# Redesigning a minibinder against a Fido domain

The target is a Fido domain-containing protein from Methanosarcina.

Target sequence: MFEYLIKESNTIFENAAIIVYTIVAKHPFFNGNKRTGYEAMNFVIEDAGYKFTSTDKEMIEFIIRVATTENEMSIEEIKEWIIRHTERT

Starting binder sequence: MHVEKVAPGESLTIPLSDGNTIELRNLSPDEDDPRFEVLIRLPDRGRSIRLRFPADDGRDLRRVEREVE

Predicted complex (target, then binder):
């Protein structure tokens, strides 16, 4: 049971990280990628029973950092940021 | 991971962990009027959720009601 619960949490954060990376870092749309990526990431997190604890400024800086191509954040770095800035509701 | 541009009228499905997927749909009438739909399918949780993003509001979004399987 405990190991299973840990695995489920990692899947949720992994999914959120892949979503924001794919949309924000890889720019599949011609416009609105930051907004779309943020909203999709936030939805997956909230649907799983978590909420972000970051300030608006911290979130904006994070999204801009994800969008940065030089020294691009890895999916693992993105996942770690999300884990550190979320809590169960 | 290579992600192609999603042009107006096109969609792209991207795999997530554990067989989950996200589908990106571009409903924009043109590049200056972005309208997107994101379908997040989470079969491991038994959920499918749609989000729609109108072009004229960053915060006046009408979230699509969640579709739960």
């Amino acid at each position: 049971m405990f190991e299973y619960l840990i695995k489920e949490s990692n899947t949720i954060f992994e999914n959120a990280a892949i979503i924001v990376y794919t949309i924000v870092a890889k720019h599949p749309f011609f416009n609105g990628n930051k907004r779309t990526g943020y909203e999709a990431m936030n939805f997956v997190i909230e649907d799983a029973g978590y909420k972000f604890t970051s300030t608006d400024k911290e979130m904006i800086e994070f999204i801009i950092r994800v969008a940065t191509t030089e020294n691009e954040m890895s999916i693992e770095e993105i996942k770690e940021w999300i884990i550190r800035h979320t809590e169960r509701t | 991971m290579h992600v192609e541009k999603v042009a107006p009228g096109e969609s792209l499905t991207i795999p997530l962990s554990d067989g989950n997927t996200i589908e990106l749909r571009n409903l924009s009438p043109d590049e200056d009027d972005p309208r997107f739909e994101v379908l997040i399918r989470l079969p491991d949780r038994g959920r499918s959720i749609r989000l729609r993003f109108p072009a004229d509001d960053g915060r006046d979004l009408r979230r699509v009601e969640r579709e739960v399987e």

Every structure and every effect on binding described here comes from computation rather than experiment.

## Mutant 1

Q: Could changing the binder's A to L at position 7 weaken the interaction?

A: Unlikely; predicted binding stays similar. In this loop, alanine has no lasting contact with the target, and the longer leucine only grazes target F30, apparently burying too little surface to matter. The starting design remains the running best.

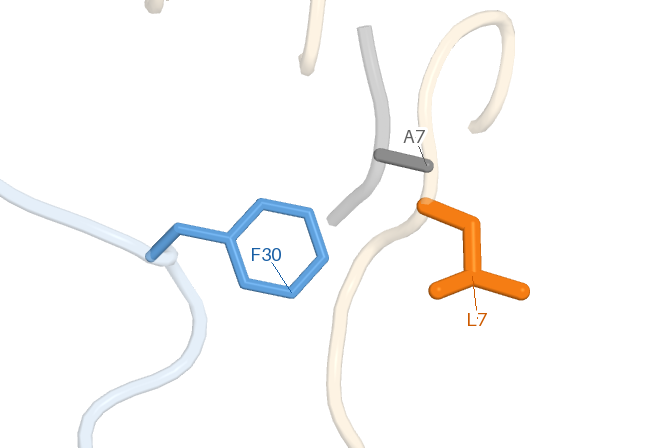
A to L at position 7 is shown near target F30, with the old side chain gray, the new one orange and the target blue. Throughout, dashed lines are the polar contacts of just the one model drawn; the discussion ignores those that don't recur across predictions.

## Mutant 2

Q: Taken together, are I to M at position 22, D to E at position 44 and P to H at position 54 enhancing, neutral or detrimental for affinity?

A: Strongly enhancing, by prediction. On binder strand 2, isoleucine reaches only target I19, whereas methionine also lies against T22 and I23 of the same helix. Its long, flexible side chain plausibly fits this largely nonpolar surface better. Binder loop position 44 gives up a faint contact with target T11, and position 54 has no steady contact either way. No single change can take the credit, and all three enter the new running best.

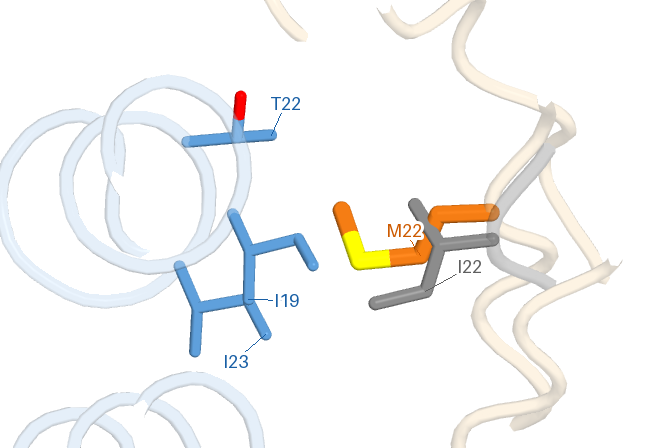
I to M at position 22 is shown with target I19, T22 and I23.

## Mutant 3

Q: How does N to F at position 26 change affinity for the target?

A: It probably lowers it. On binder strand 2, asparagine skims target F29 and F30, and phenylalanine settles against both. However, the binder shifts, and its L16, D18 and M22 lose interactions with target I18, T11 and T22, respectively. The aromatic gain seems to cost more elsewhere, and the change is dropped.

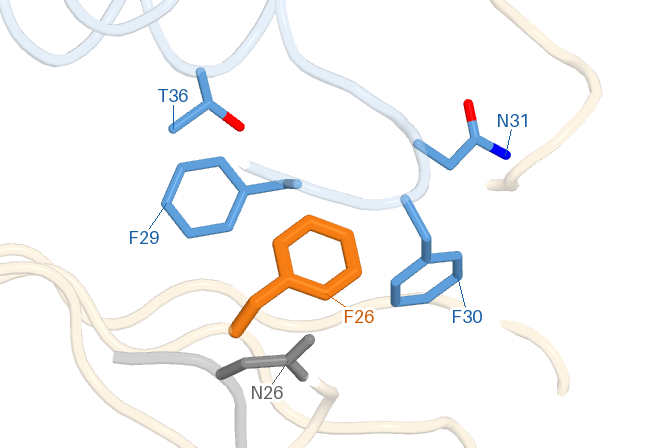
N to F at position 26 is shown with target F29, F30, N31 and T36.

## Mutant 4

Q: Does L to I at position 39 raise binding?

A: It doesn't; predicted binding is about flat. Neither side chain engages the target from this spot on binder strand 3, and the running best keeps leucine.

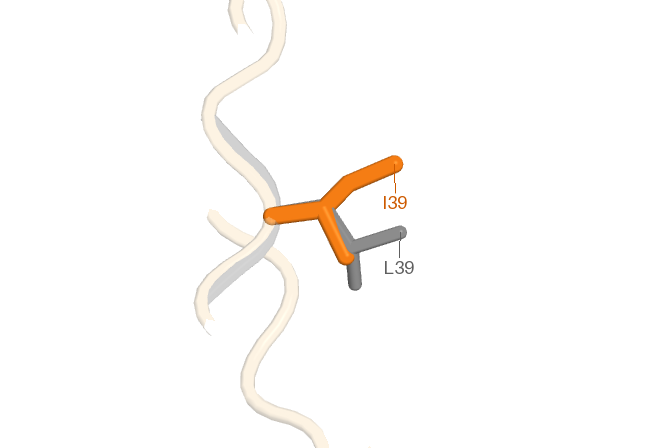
L to I at position 39 is shown, with no target residue close enough to draw.

## Mutant 5

Q: Could F to Y at position 53 weaken the interaction?

A: Yes, it is predicted to. On binder strand 4, phenylalanine rests against target T36 and E39. Tyrosine keeps the first contact and turns the second into a hydrogen bond, which may not repay the cost of stripping water from the polar groups. Phenylalanine stays.

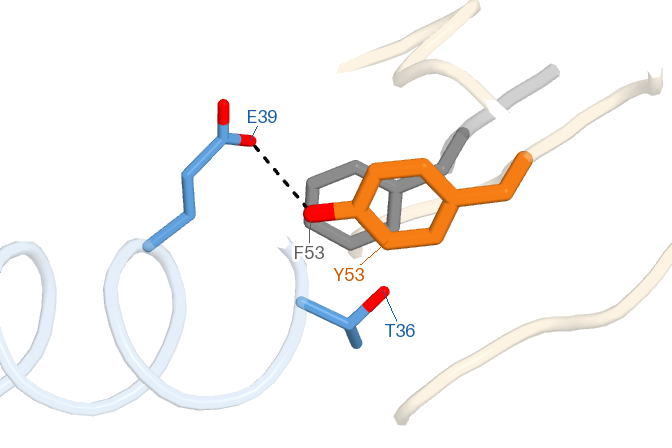
F to Y at position 53 is shown with target T36 and E39.

## Mutant 6

Q: Is pairing S to N at position 17 with D to F at position 30 enhancing, neutral or detrimental?

A: Detrimental to predicted affinity. On binder strand 1, asparagine preserves serine's contact with target E14 and its backbone hydrogen bond to target N15. The new loop phenylalanine finds no stable partner, while binder P34 and F36 lose their hold on target F30. A disturbed loop may be responsible, and neither change is kept.

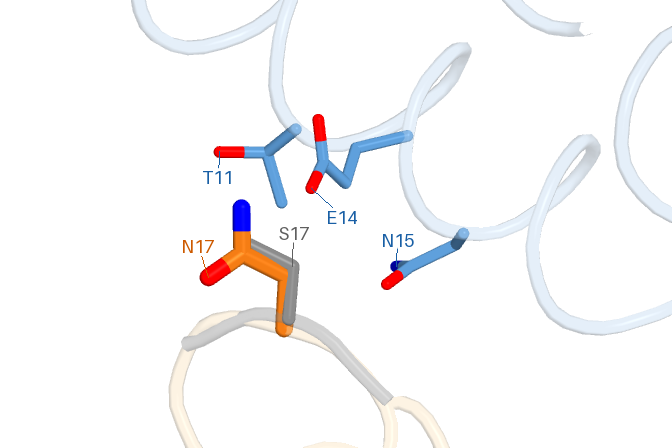
S to N at position 17 is shown with target T11, E14 and N15.

## Mutant 7

Q: How do S to G at position 17 and I to L at position 49 change affinity?

A: They probably leave it about the same. On binder strand 4, leucine adds target V44 to the existing contacts with F43 and D47, but binder I40 loses that same valine. Glycine gives up target E14 and the hydrogen bond to target N15, which bonds to binder L16 and N20 instead. Gains and losses appear to cancel, and the running best stands.

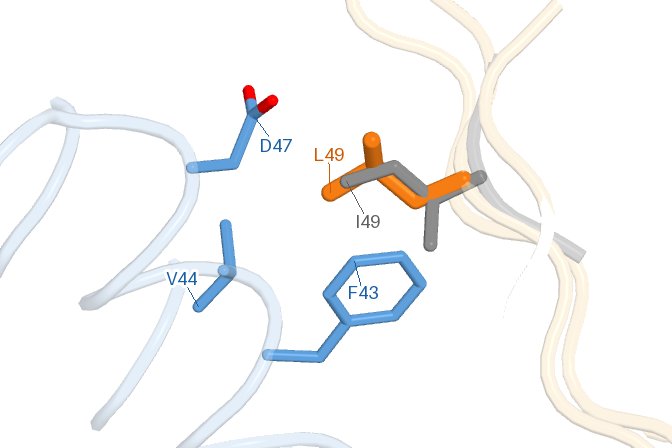
I to L at position 49 is shown with target F43, V44 and D47.

## Mutant 8

Q: Could L to V at position 16, F to R at position 36 and L to V at position 51 weaken the interaction?

A: Unlikely; it is expected to stay similar. Binder V16 no longer reaches target I18, and binder V51 trades target A40 and F43 for E39. On strand 3, the arginine loses target F29 and F30 but hydrogen bonds to target N31. The binder repositions, and new contacts from its K5 and V6 to the target's P28–F30 loop may compensate. None of the changes is kept.

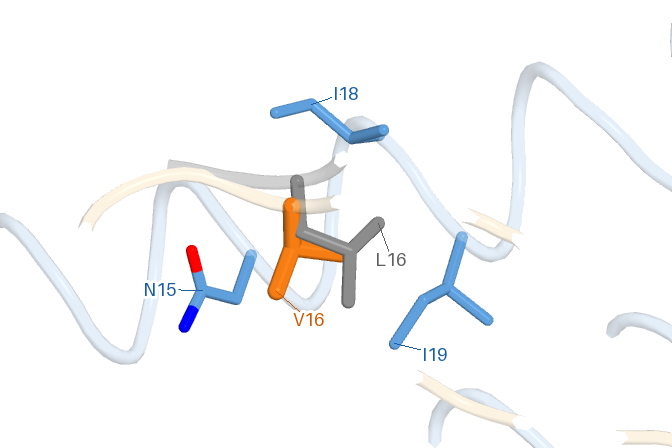
L to V at position 16 is shown with target N15, I18 and I19.

## Mutant 9

Q: Are N to F at position 20, M to I at position 22 and E to P at position 31 jointly enhancing, neutral or detrimental?

A: Strongly detrimental to modelled affinity. Binder F20 leans on target N15, but isoleucine surrenders methionine's contacts with target T22 and I23. With proline in the loop, binder positions 31, 34 and 36 all lose target F30. Either set of losses could matter, and the mutant is discarded.

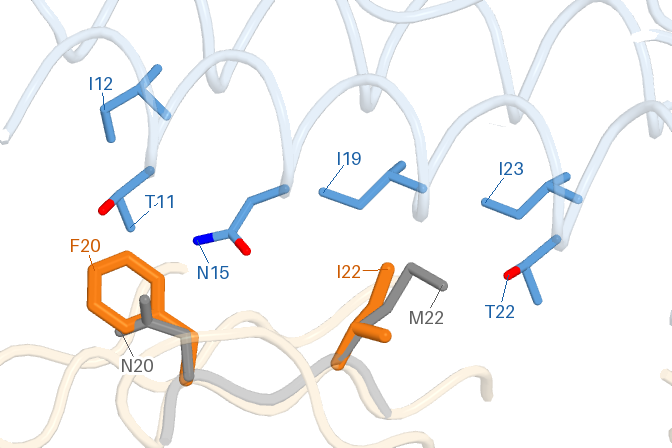
M to I at position 22 and N to F at position 20 are shown with target residues including N15, I19, T22 and I23.

## Mutant 10

Q: How do K to T at position 5, R to V at position 66 and V to E at position 68 change affinity?

A: They probably leave it unchanged. Binder K5 hydrogen bonds to the backbone of target H27 and lies along P28, whereas threonine only brushes that proline. On binder strand 5, V66 retains contact with target F43 and E68 loses it. The contacts do not explain why these losses are tolerated. The running best stands.

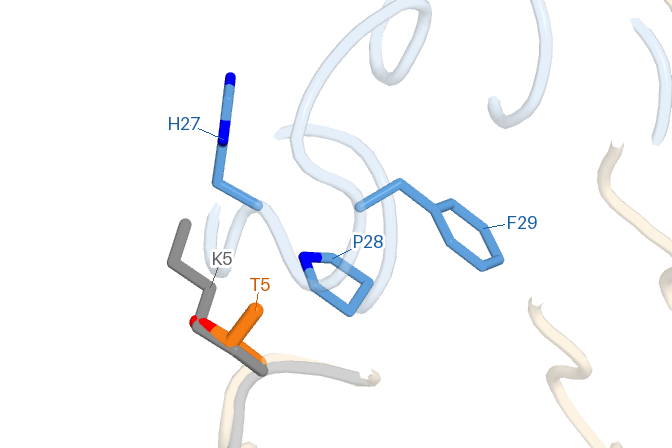
K to T at position 5 is shown with target H27, P28 and F29.

## Mutant 11

Q: Do K to T at position 5 and L to V at position 16 raise binding?

A: They don't; predicted binding falls sharply. Threonine again loses the hydrogen bond to target H27, and valine holds only target I18, where leucine spans N15, I18 and I19. Each change is tolerated in other company, in mutants 10 and 8, so their cost seems to depend on context. Both are dropped.

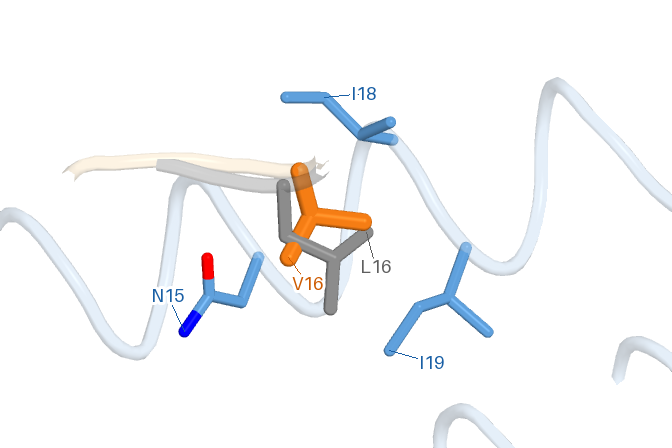
L to V at position 16 is shown with target N15, I18 and I19.

## Mutant 12

Q: Could D to E at position 60 weaken the interaction?

A: Unlikely; computed binding stays similar. This binder loop position keeps its negative charge, and neither side chain makes a lasting target contact. Aspartate remains.

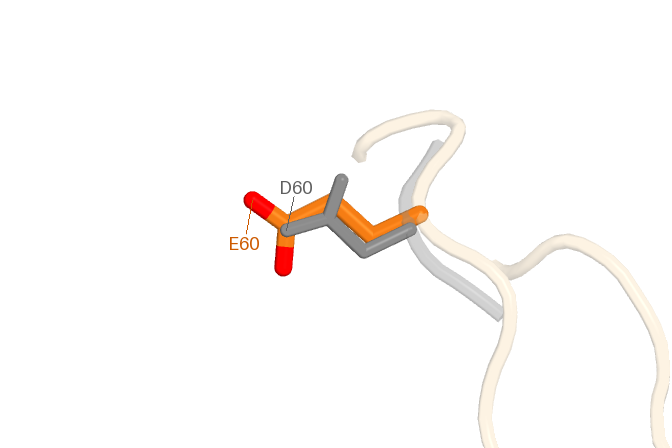
D to E at position 60 is shown, with no target residue close enough to draw.

## Mutant 13

Q: Is combining N to R at position 20, L to Y at position 24 and L to K at position 61 enhancing, neutral or detrimental?

A: Strongly detrimental, by prediction. In the running best, binder L24 nestles among target I23, P28 and F29, binder L61 meets target G32, and binder N20 skims target T11 and N15. The mutant cannot be placed reliably on the target, so its contacts are unknown. Tyrosine may crowd leucine's nonpolar site, but the two new charges could also contribute. Nothing is carried forward.

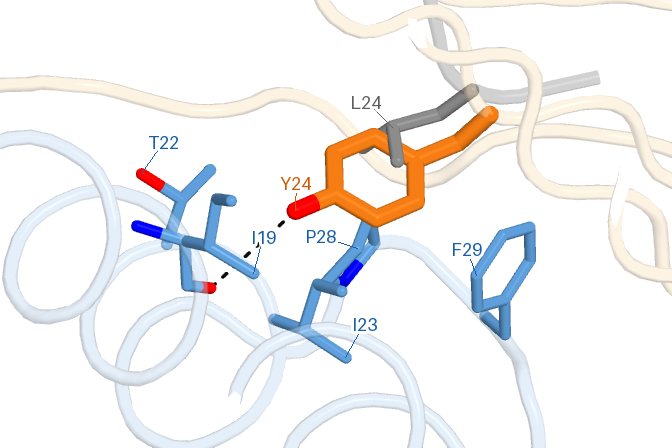
L to Y at position 24 is shown with target I19, T22, I23, P28 and F29.

## Mutant 14

Q: How does R to L at position 63 change affinity?

A: It probably raises it. This strand 5 arginine forms a salt bridge with target E39 in the starting design, but has no steady partner in the running best. Leucine does rest against that glutamate, plausibly on its nonpolar stem, since even a charged residue offers some hydrocarbon surface. This mutant becomes the running best.

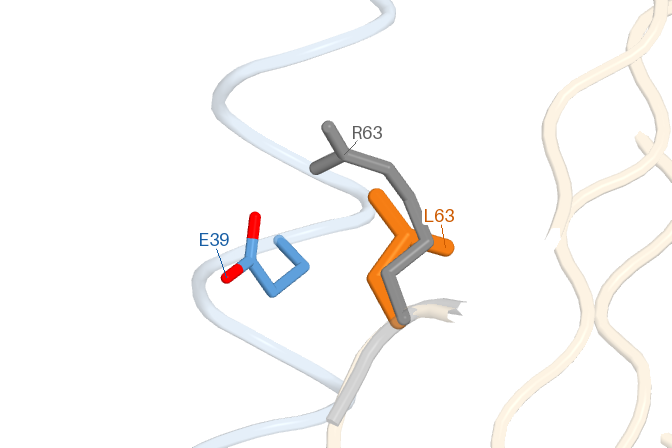
R to L at position 63 is shown with target E39.

## Mutant 15

Q: Do L to I at position 39 and R to Q at position 59 raise binding?

A: They do, according to the prediction. Neither binder position steadily touches the target before or after, so the contacts offer no explanation. The change at position 39 is neutral in mutant 4, which points toward the loop glutamine or the combination. Both join the running best.

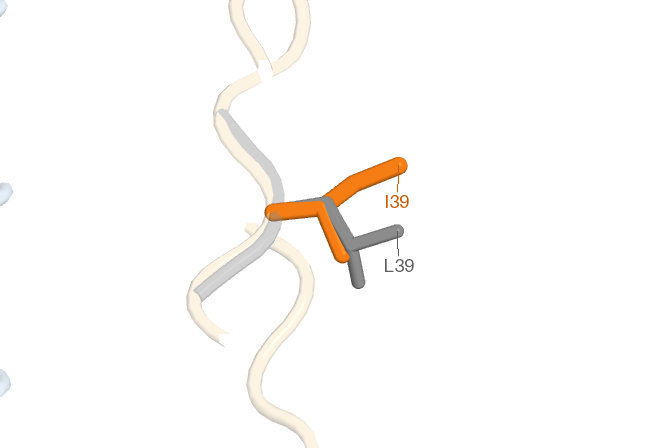
L to I at position 39 is shown, with no target residue close enough to draw.

## Mutant 16

Q: Could L to W at position 24 and R to I at position 25 weaken the interaction?

A: Yes, a large loss is predicted. On binder strand 2, tryptophan keeps target I23 and P28 but exchanges F29 for T22, and position 25 loses a glancing contact with target F29. Despite gains elsewhere, binder M1, V3 and K5 lose interactions with target Y21, T22 and H27, respectively. Together with mutant 13, this suggests that large rings fit position 24 poorly, though neither is tested alone. Both changes are dropped.

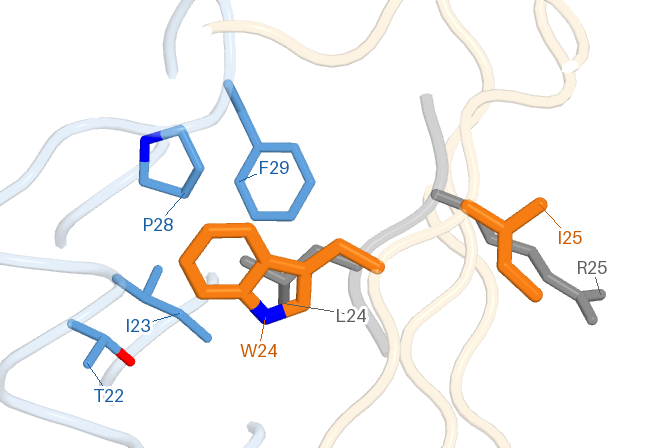
L to W at position 24 and R to I at position 25 are shown with target T22, I23, P28 and F29.

## Mutant 17

Q: Are L to D at position 16, D to E at position 30 and P to A at position 34 together enhancing, neutral or detrimental?

A: Strongly detrimental to computed affinity. Aspartate retains only target I18, and neighboring binder S17 and D18 lose their hydrogen bonds to target N15 and T11. Binder A34 still meets target F30, while position 30 loses only a faint contact. A charge beside the target's isoleucines seems the likeliest cause. The running best stands.

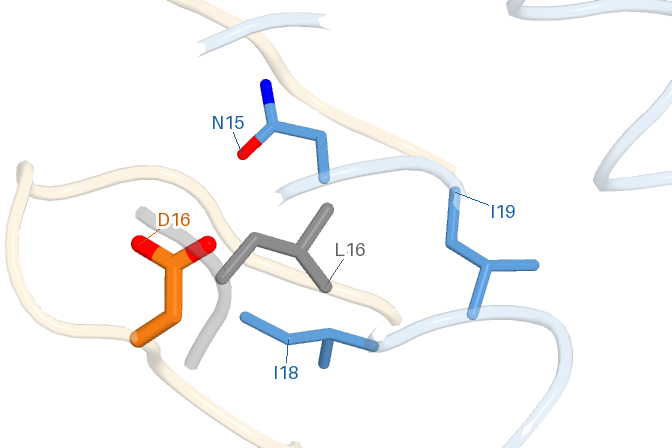
L to D at position 16 is shown with target N15, I18 and I19.

## Mutant 18

Q: How do E to D at position 44 and H to P at position 54 change affinity?

A: They probably lower it greatly. Both restore starting residues: aspartate grazes target T11, and proline, like histidine, has no steady contact. Elsewhere, binder V3, K5 and S28 lose packing against target T22, P28 and F30, respectively. The effect may be indirect, perhaps through proline constraining strand 4, and it cautions against crediting methionine alone for mutant 2. Binder E44 and H54 stay.

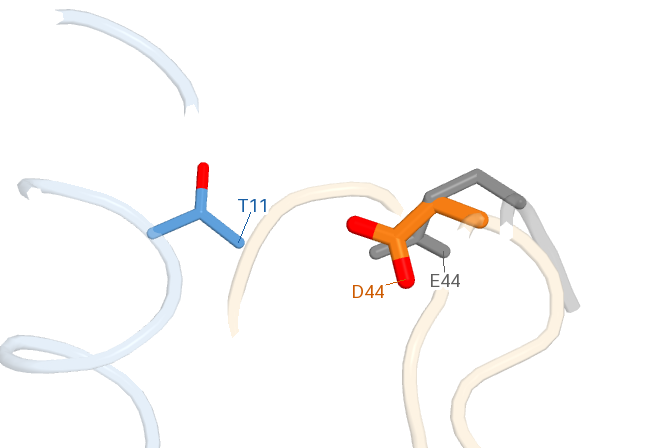
E to D at position 44 is shown with target T11.

## Mutant 19

Q: Does R to L at position 25 raise binding?

A: It doesn't; modelled binding is about flat. Both side chains only brush target F29, and arginine is retained. Its charge seems dispensable, which casts further suspicion on the tryptophan in mutant 16.

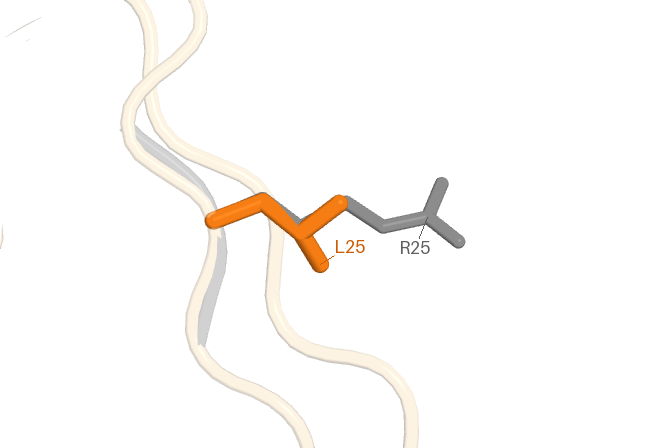
R to L at position 25 is shown, with no target residue close enough to draw.

## What this target wants

The best design overall is mutant 15, with a confidently modelled interface and far better predicted binding than the start. It carries I to M at position 22, L to I at position 39, D to E at position 44, P to H at position 54, R to Q at position 59 and R to L at position 63.

Final binder sequence: MHVEKVAPGESLTIPLSDGNTMELRNLSPDEDDPRFEVIIRLPERGRSIRLRFHADDGQDLRLVEREVE

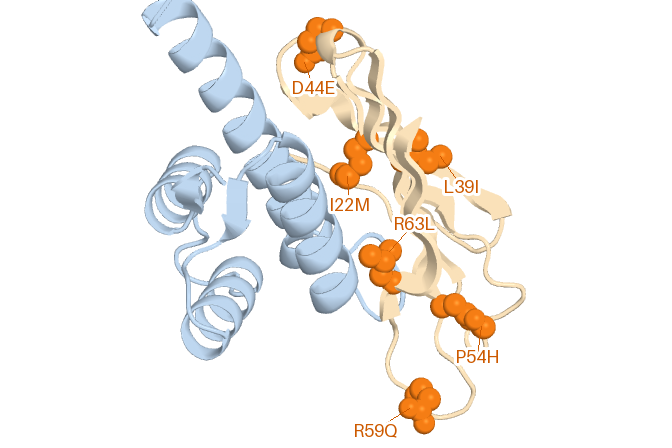
The final complex is shown with the target pale blue, the binder pale orange and the changed side chains as orange spheres.

The predictions favor nonpolar, nonaromatic side chains at the center of the interface: binder L16, M22 and L24 cover the target helix from N15 to I23, along with target P28 and F29. Binder E31, P34 and F36 gather around target F30. Along the target's other contacted helix, the favored binder residues are phenylalanine at 53 and leucine at 63 beside target E39, with isoleucine or leucine at 49 against target F43.

Polar contacts complete the modelled interface. Binder K5 and V6 hydrogen bond to the target's loop backbone, binder S17 and D18 bond to target N15 and T11, and binder R45 and R47 form salt bridges with target D47. The predictions also favor keeping the binder pairs E44 with H54 and I39 with Q59, although they lack steady target contacts.

They disfavor phenylalanine at binder position 26 and tyrosine at 53, even though each adds a local interaction. On the less direct evidence of combined changes, they also argue against aspartate at 16, large rings at 24, shortening positions 5 and 16 together, and changes at 30 or 31 that pull the binder away from target F30.